# Fitting a nanobody to a DUF218 domain-containing protein

How can a binder cover greasy side chains without stranding the charges beside them? This site on a DUF218 domain-containing protein from Cyanobacteriota poses that problem, mixing leucine, tyrosine and tryptophan with acidic and basic residues. All structures and binding outcomes here are computed predictions, not assay results.

Target: MLGLALLWLSRGWWWPAPPPAQLILVLGGDLARERRAAELAQQRGLPVVVSGGSNPEYAQWLFEQRQGLPPGQVQLDYRARDTLSNFTSLVDDLRRARIRHALLVTSSDHMERALLVGRIVAGSRGIHLTPVPVDCGDRCVPEGRRKVWSDGLRAALWVLSGRDLRGWAAAHLPGWLGPDGDPGSVPDRAER

Starting nanobody: QVQLVESGGGLVQAGGSLRLSCAASGRTFSKMSFGWFRQAPGKEREFVAVVEDNDGIVDYAHSVKGRFTISRDNAKNTVYLQMNSLKPEDTAVYYCAVFDISSINLPFQYWGQGTQVTVSS

Backbone model:
Amino acid sequence: MLGLALLWLSRGWWWPAPPPAQLILVLGGDLARERRAAELAQQRGLPVVVSGGSNPEYAQWLFEQRQGLPPGQVQLDYRARDTLSNFTSLVDDLRRARIRHALLVTSSDHMERALLVGRIVAGSRGIHLTPVPVDCGDRCVPEGRRKVWSDGLRAALWVLSGRDLRGWAAAHLPGWLGPDGDPGSVPDRAER
Amino acid sequence: QVQLVESGGGLVQAGGSLRLSCAASGRTFSKMSFGWFRQAPGKEREFVAVVEDNDGIVDYAHSVKGRFTISRDNAKNTVYLQMNSLKPEDTAVYYCAVFDISSINLPFQYWGQGTQVTVSS
Repeated sequence: MLGLALLWLSRGWWWPAPPPAQLILVLGGDLARERRAAELAQQRGLPVVVSGGSNPEYAQWLFEQRQGLPPGQVQLDYRARDTLSNFTSLVDDLRRARIRHALLVTSSDHMERALLVGRIVAGSRGIHLTPVPVDCGDRCVPEGRRKVWSDGLRAALWVLSGRDLRGWAAAHLPGWLGPDGDPGSVPDRAER
Repeated sequence: QVQLVESGGGLVQAGGSLRLSCAASGRTFSKMSFGWFRQAPGKEREFVAVVEDNDGIVDYAHSVKGRFTISRDNAKNTVYLQMNSLKPEDTAVYYCAVFDISSINLPFQYWGQGTQVTVSS
């Protein structure tokens, strides 16, 4: 009993802190997110993954020509269709690359939902996320708690099964996912 | 759906000016970001200019900065590219595009057909 209590009380001294950030992960939805990520990447010397961002011609110009990042420091990924798939499409690639800590760049109004989903999905693969919110100003759109809850549930179910169950839930529990019920629809437009 | 129609292309002498227009129809124009892109024969399509939906922020490729001006008219749902001091290397097909990233996998679905700009020496 005493030995276990001493281990628990001292855990802050031997419990591993996350490593320094190794990557910038940008969630698409606003060009300001990509601009902030470009500045941050230059300042920190970090690679960037953009999930669901702007078209390749603009993004490559922004990162490589305007910001001067070397070719290969930025990866554009367009597999994601929503907040959950921003993480599920990439998390195993990041784990295989031995990423243990990423900076998460998204708008301040979306950060709560993105962190919830990301910490469930990326956390299941040992990846720590540090938020870097981008101010949305007068354009901020508050997200409903129902959307946050449903995306958190979808993330947990994905961790357990390896599947996104949104399509199944929309077919069988239409009110559960919110008013649109369409898993490919623009409910994530409210991220803005 | 958003439909984009470019106009204003043509033949112009070096040093001349041209104004391209991109009329947009469909969704809320003021909440969209617009870009101009161009593709010269045998080359990859490249970025020219952008006007963002947030604060009207504009930016330009280095090769056109100071010569080209992008603007938008929300009342007419139209984006413009004013091209001054044109050079032969500006010869290309110019495309208008909407950056609608409200859905992660829908950016770049809305492109115009392109308008030809030819700058003679």

Numbering is sequential along each chain, not by an antibody scheme. Residues belong to the binder unless marked as the target's. Each step starts from, and is compared with, the best design so far.

## Step 1

Q: Does swapping serine 102 to lysine and serine 103 to asparagine make the association less stable?

A: No, predicted stability is about the same. Neither CDR3 serine has a steady partner, and both replacements only graze target Pro187 or its surroundings. The starting design stays.

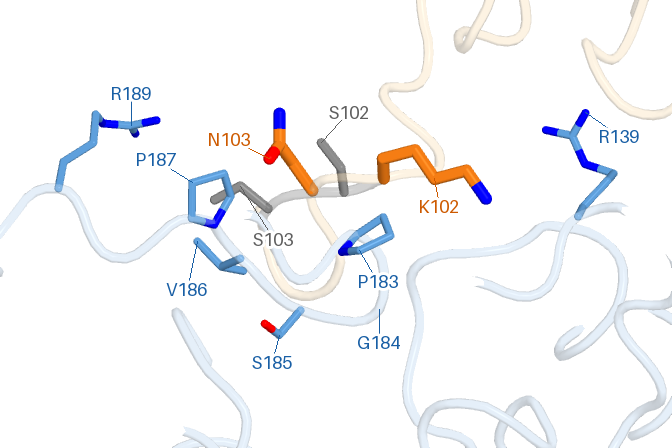
Serine 102 to lysine and serine 103 to asparagine, old side chains gray and new orange, with target residues including Arg139 and Pro187 in blue. Dashes in these pictures mark polar contacts in a single prediction; the text counts only contacts that most of the models share.

## Step 2

Q: Does glutamate 52 to aspartate raise binding?

A: It doesn't; modelled binding is flat. The shorter CDR2 acid loses contact with target Leu31, but keeps both the salt bridge to target Arg35 and the like-charged neighbour, target Asp30. Glu52 stays.

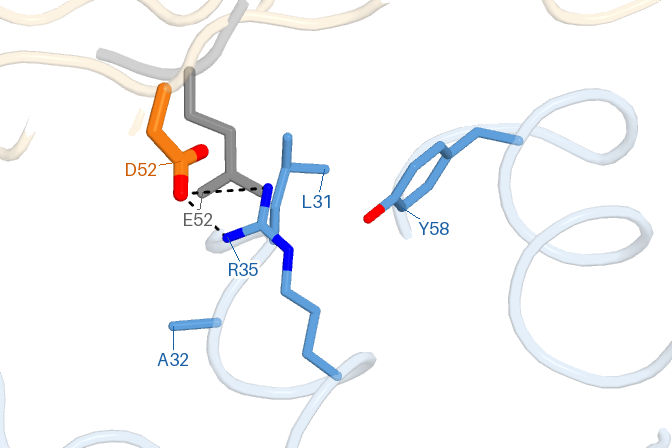
Glutamate 52 to aspartate, with target Leu31 and Arg35.

## Step 3

Q: What happens when the binder carries aspartate 59 to phenylalanine and isoleucine 104 to leucine?

A: Predicted binding deteriorates sharply. In CDR2, Phe59 still lies against target Trp61 but forfeits the salt bridge to target Arg66. In CDR3, position 104 leaves target Arg81 and Asp82 for target Arg189. Either loss could be responsible, and both swaps are dropped.

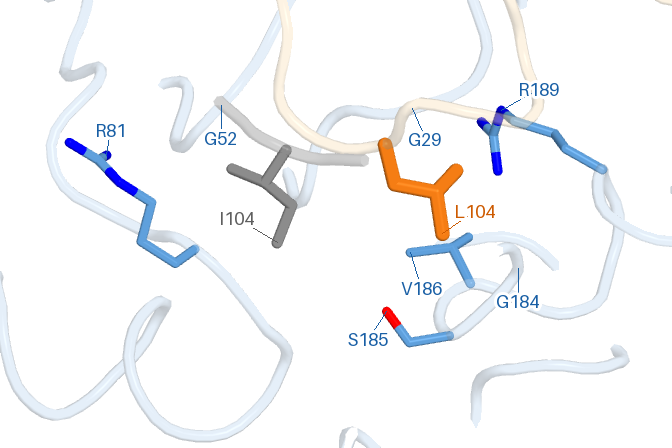
Isoleucine 104 to leucine, with target Arg81 and Arg189.

## Step 4

Q: Does binding get worse or better with asparagine 105 to aspartate?

A: Better, by prediction. Asn105 in CDR3 touches target Arg81 and hydrogen-bonds to the backbone of target Ala80. In a shifted pose, Asp105 instead hydrogen-bonds to target Thr83 and forms salt bridges with target Arg113 and Lys147. Its charge plausibly suits this basic patch, and the swap is carried forward.

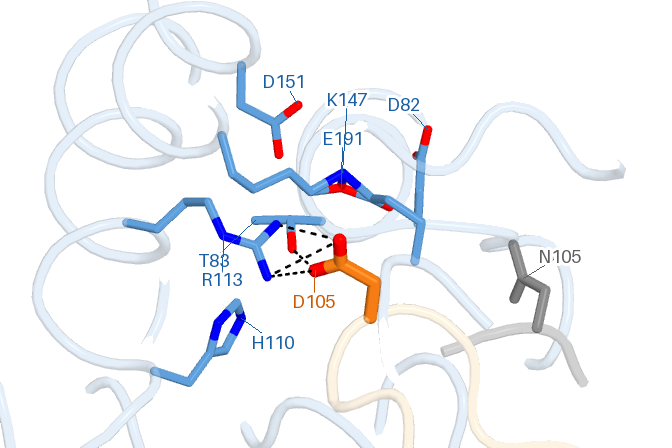
Asparagine 105 to aspartate, the old binder laid onto the new pose, with target Thr83, Arg113 and Lys147.

## Step 5

Q: If I introduce serine 102 to threonine and aspartate 105 to arginine, what happens?

A: Computed binding decreases. Position 102 still lacks a steady partner, while Arg105 loses the aspartate's hydrogen bond and salt bridges. Charge reversal is the likelier cause, though it isn't tested alone. Neither swap is kept.

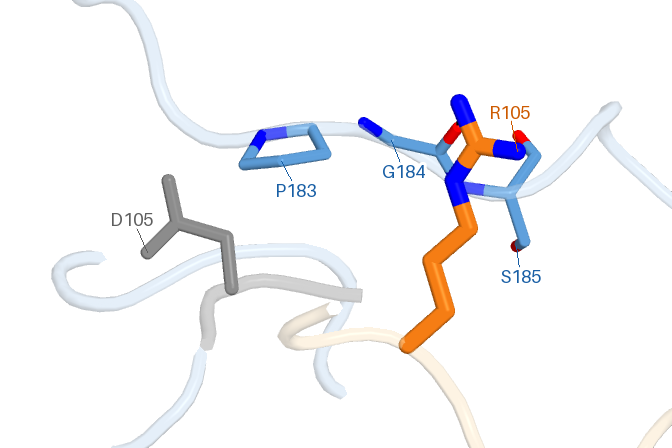
Aspartate 105 to arginine, the old binder laid onto the new pose, with target Pro183, Gly184 and Ser185.

## Step 6

Q: Should valine 50 to phenylalanine count as a gain-of-binding swap?

A: No, it is predicted to lose binding heavily. Val50 in CDR2 rests on target Tyr58. The ring also reaches target Leu31, but Glu52 loses its own contact there, suggesting that the bulk crowds its neighbours. Valine stays.

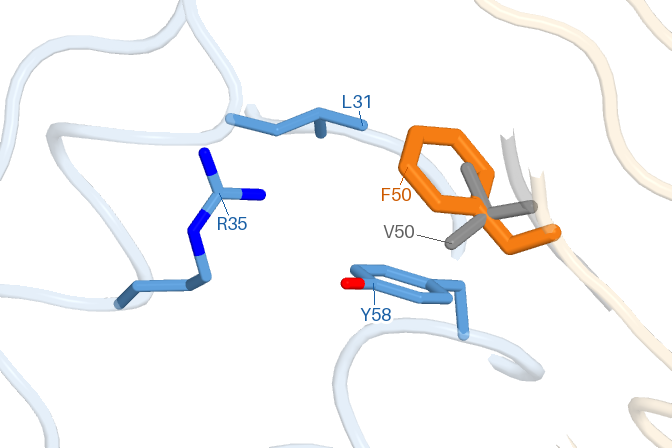
Valine 50 to phenylalanine, with target Leu31, Arg35 and Tyr58.

## Step 7

Q: Do glutamate 52 to asparagine and leucine 106 to arginine destabilize the association?

A: No, computed stability hardly changes. Asn52 replaces a like-charge encounter with a hydrogen bond to target Asp30, but surrenders the salt bridge to target Arg35, perhaps an even trade. Arg106 in CDR3 touches target Arg81, as leucine does. Neither is adopted.

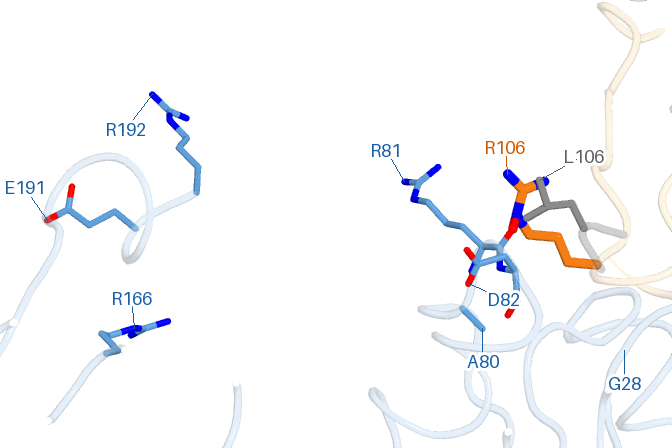
Leucine 106 to arginine, with target Arg81 and Arg192.

## Step 8

Q: Do serine 33 to asparagine and glutamate 52 to valine raise binding?

A: They don't; predicted binding is flat. Asn33 in CDR1 adds a hydrogen bond to the backbone of target Leu31, and Val52 nestles against target Leu31, Ala32 and Arg35. The salt bridges from positions 52 and 53 disappear, possibly offsetting this. Both swaps are set aside.

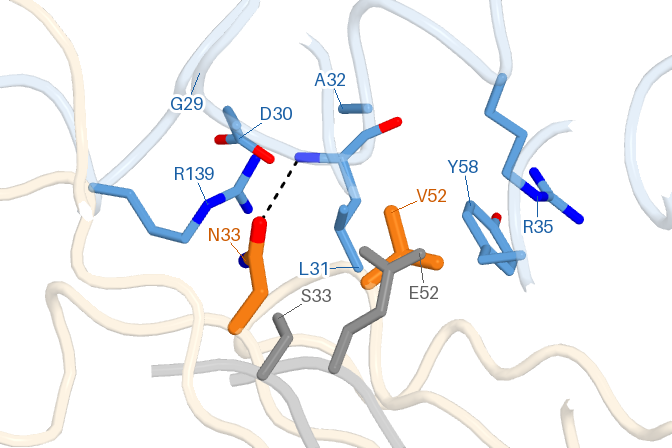
Serine 33 to asparagine and glutamate 52 to valine, with target Leu31, Ala32 and Arg35.

## Step 9

Q: What happens with aspartate 53 to valine and leucine 106 to glutamine?

A: Binding is expected to stay level. Val53 in CDR2 still touches target Arg139 without the salt bridge, and Gln106 keeps target Arg81 while losing target Arg192. That bridge seems dispensable here, but neither swap is retained.

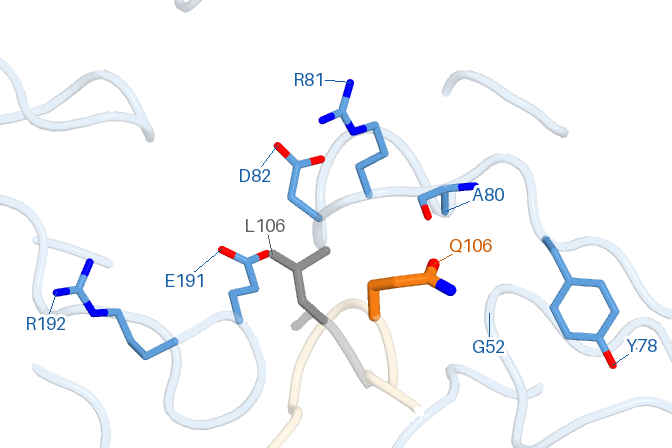
Leucine 106 to glutamine, with target Arg81 and Arg192.

## Step 10

Q: Is binding worse or better with glutamate 52 to aspartate and isoleucine 101 to arginine?

A: Neither, by prediction. Ile101 in CDR3 simply touches target Asp30, whereas Arg101 forms salt bridges with target Asp30 and Asp109, plus hydrogen bonds. Nearby target Arg33 and the cost of stripping water from a charge may cancel the benefit. The best design so far stands.

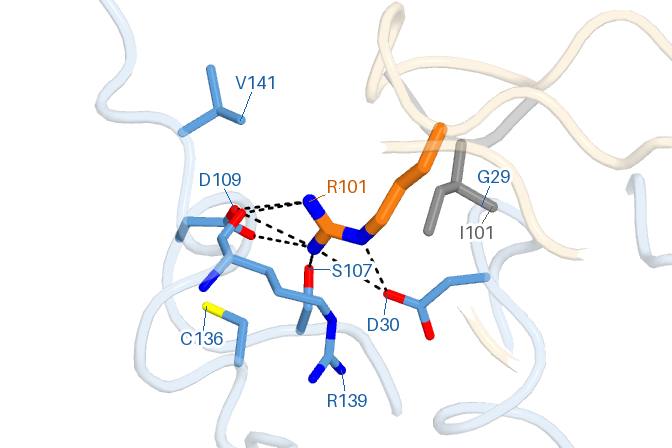
Isoleucine 101 to arginine, with target Asp30, Ser107 and Asp109.

## Step 11

Q: Suppose I introduce serine 33 to tyrosine and isoleucine 104 to aspartate: what happens?

A: Predicted binding increases. Tyr33 meets target Leu31, as serine does, but offers a broad ring. Asp104 settles against target His110, despite the like charge of target Glu143, isoleucine's former partner. As the pose shifts, Lys31 gains a salt bridge with target Asp30, and Glu52 loses its bridge to target Arg35. Both swaps are carried forward, and neither can take sole credit.

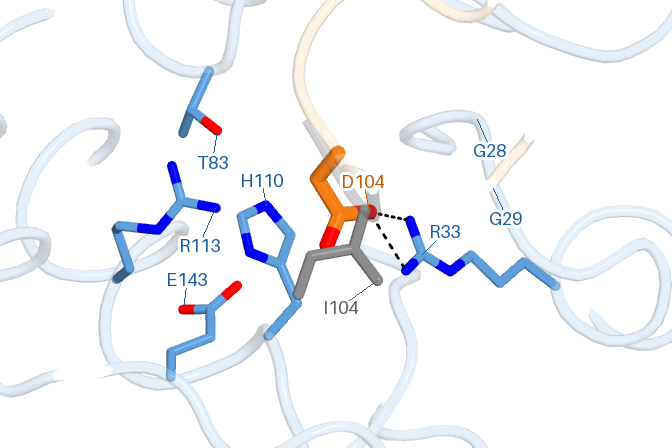
Isoleucine 104 to aspartate, with target His110, Arg113 and Glu143.

## Step 12

Q: Is proline 107 to leucine a gain-of-binding swap?

A: No, modelled binding falls. Pro107 in CDR3 only brushes target Gly52. Leucine reaches target Ser54, but the pose moves, and Glu52 and Asp53 lose hydrogen bonds. Proline may matter by shaping the loop, and it stays.

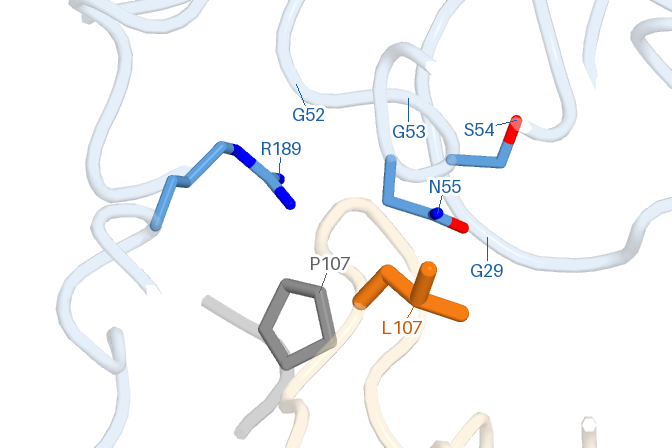
Proline 107 to leucine, with target Gly52 and Ser54.

## Step 13

Q: Does asparagine 54 to lysine make the association less stable?

A: No, predicted stability is much the same. Either CDR2 side chain merely skims target Arg139, and lysine forms no salt bridge with neighbouring target Asp138. Asn54 remains.

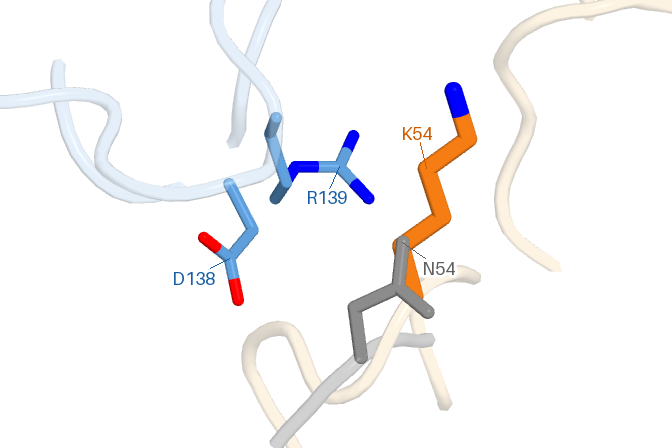
Asparagine 54 to lysine, with target Asp138 and Arg139.

## Step 14

Q: Do phenylalanine 99 to tyrosine and leucine 106 to glutamine raise binding?

A: They don't; they lower predicted binding. Position 99 in CDR3 slides from target Asn55 to target Ser54. Position 106 loses its backbone hydrogen bond and close fit with target Arg81. Glutamine is tolerated in step 9, but in a different pose, so either swap could be at fault. Both are dropped.

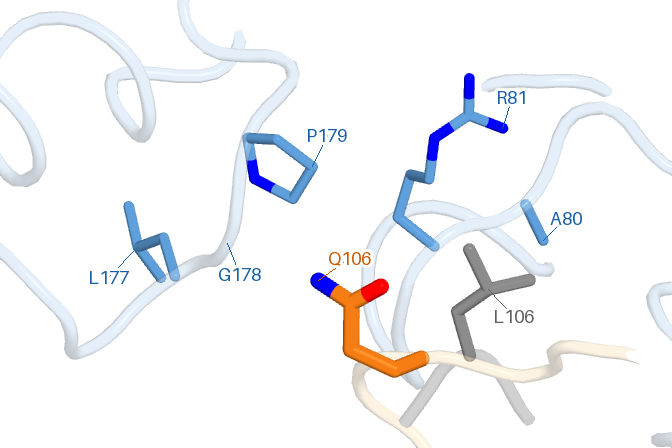
Leucine 106 to glutamine, with target Ala80 and Arg81.

## Step 15

Q: What happens when the binder carries isoleucine 101 to arginine and proline 107 to leucine?

A: Computed binding deteriorates. Arg101 touches target Gly29, like isoleucine, and finds no salt bridge this time. Leu107 adds contact with target Gly29, Leu31 and Ser54, yet Asp53 again loses its hydrogen bond to target Arg139. Step 12 suggests that losing proline is explanation enough. Neither swap is kept.

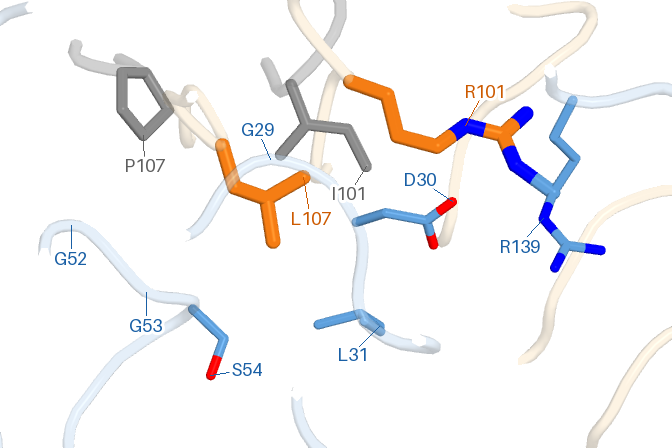
Isoleucine 101 to arginine and proline 107 to leucine, with target Gly29, Leu31 and Ser54.

## Step 16

Q: Does binding get worse or better with tyrosine 33 to valine?

A: Far worse, by prediction. Valine scarcely reaches target Leu31, the pose shifts, and Lys31 loses its salt bridge with target Asp30. The ring appears to support this pose, and Tyr33 stays.

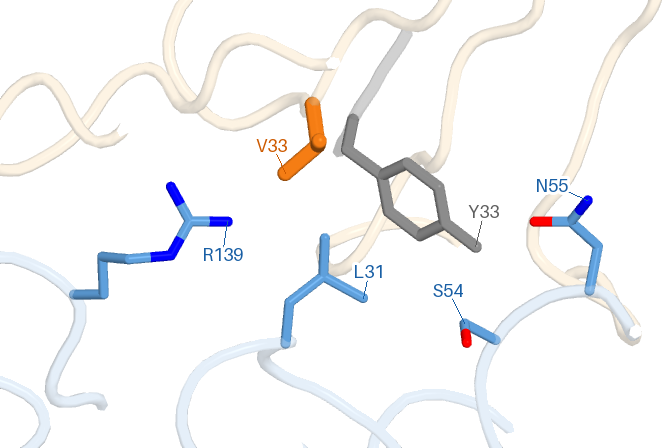
Tyrosine 33 to valine, with target Leu31 and Arg139.

## What this target wants

The best design comes from step 11. It carries serine 33 to tyrosine, isoleucine 104 to aspartate and asparagine 105 to aspartate, and is predicted to bind far better than the start, through a confidently modelled interface.

Final nanobody: QVQLVESGGGLVQAGGSLRLSCAASGRTFSKMYFGWFRQAPGKEREFVAVVEDNDGIVDYAHSVKGRFTISRDNAKNTVYLQMNSLKPEDTAVYYCAVFDISSDDLPFQYWGQGTQVTVSS

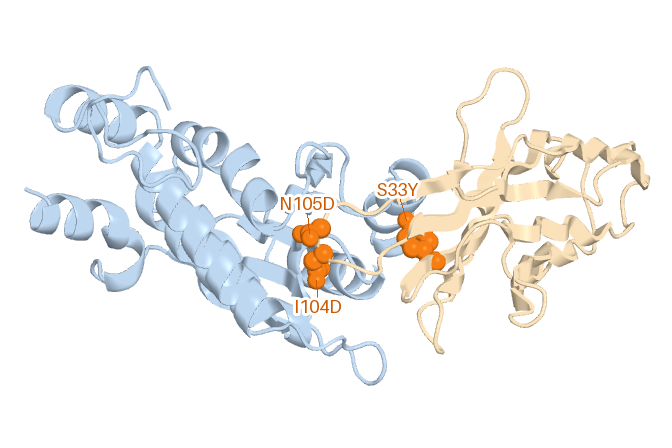
The final complex, target pale blue and binder pale orange, with side chains changed from the start as orange spheres.

The predictions favor a nonpolar centre: a broad ring at 33 against target Leu31, compact Val50 against target Leu31 and Tyr58, and framework Phe47 on target Tyr58 and Trp61.

Around it, they favor complementary charges, most clearly an acid at 105 facing target Lys147. In the final model, Asp104 meets target His110, Lys31 pairs with target Asp30, Arg45 with target Glu57, Asp59 with target Arg35, and Glu52 and Asp53 with target Arg139. Leu106 holds target Arg81.

They disfavor a bulky ring at 50, valine at 33 and leucine in place of Pro107. Less certainly, since these come in paired swaps, they disfavor removing the acids at 59 and 105. Extra contacts alone promise little, so judge each swap by what the rest of the interface gives up.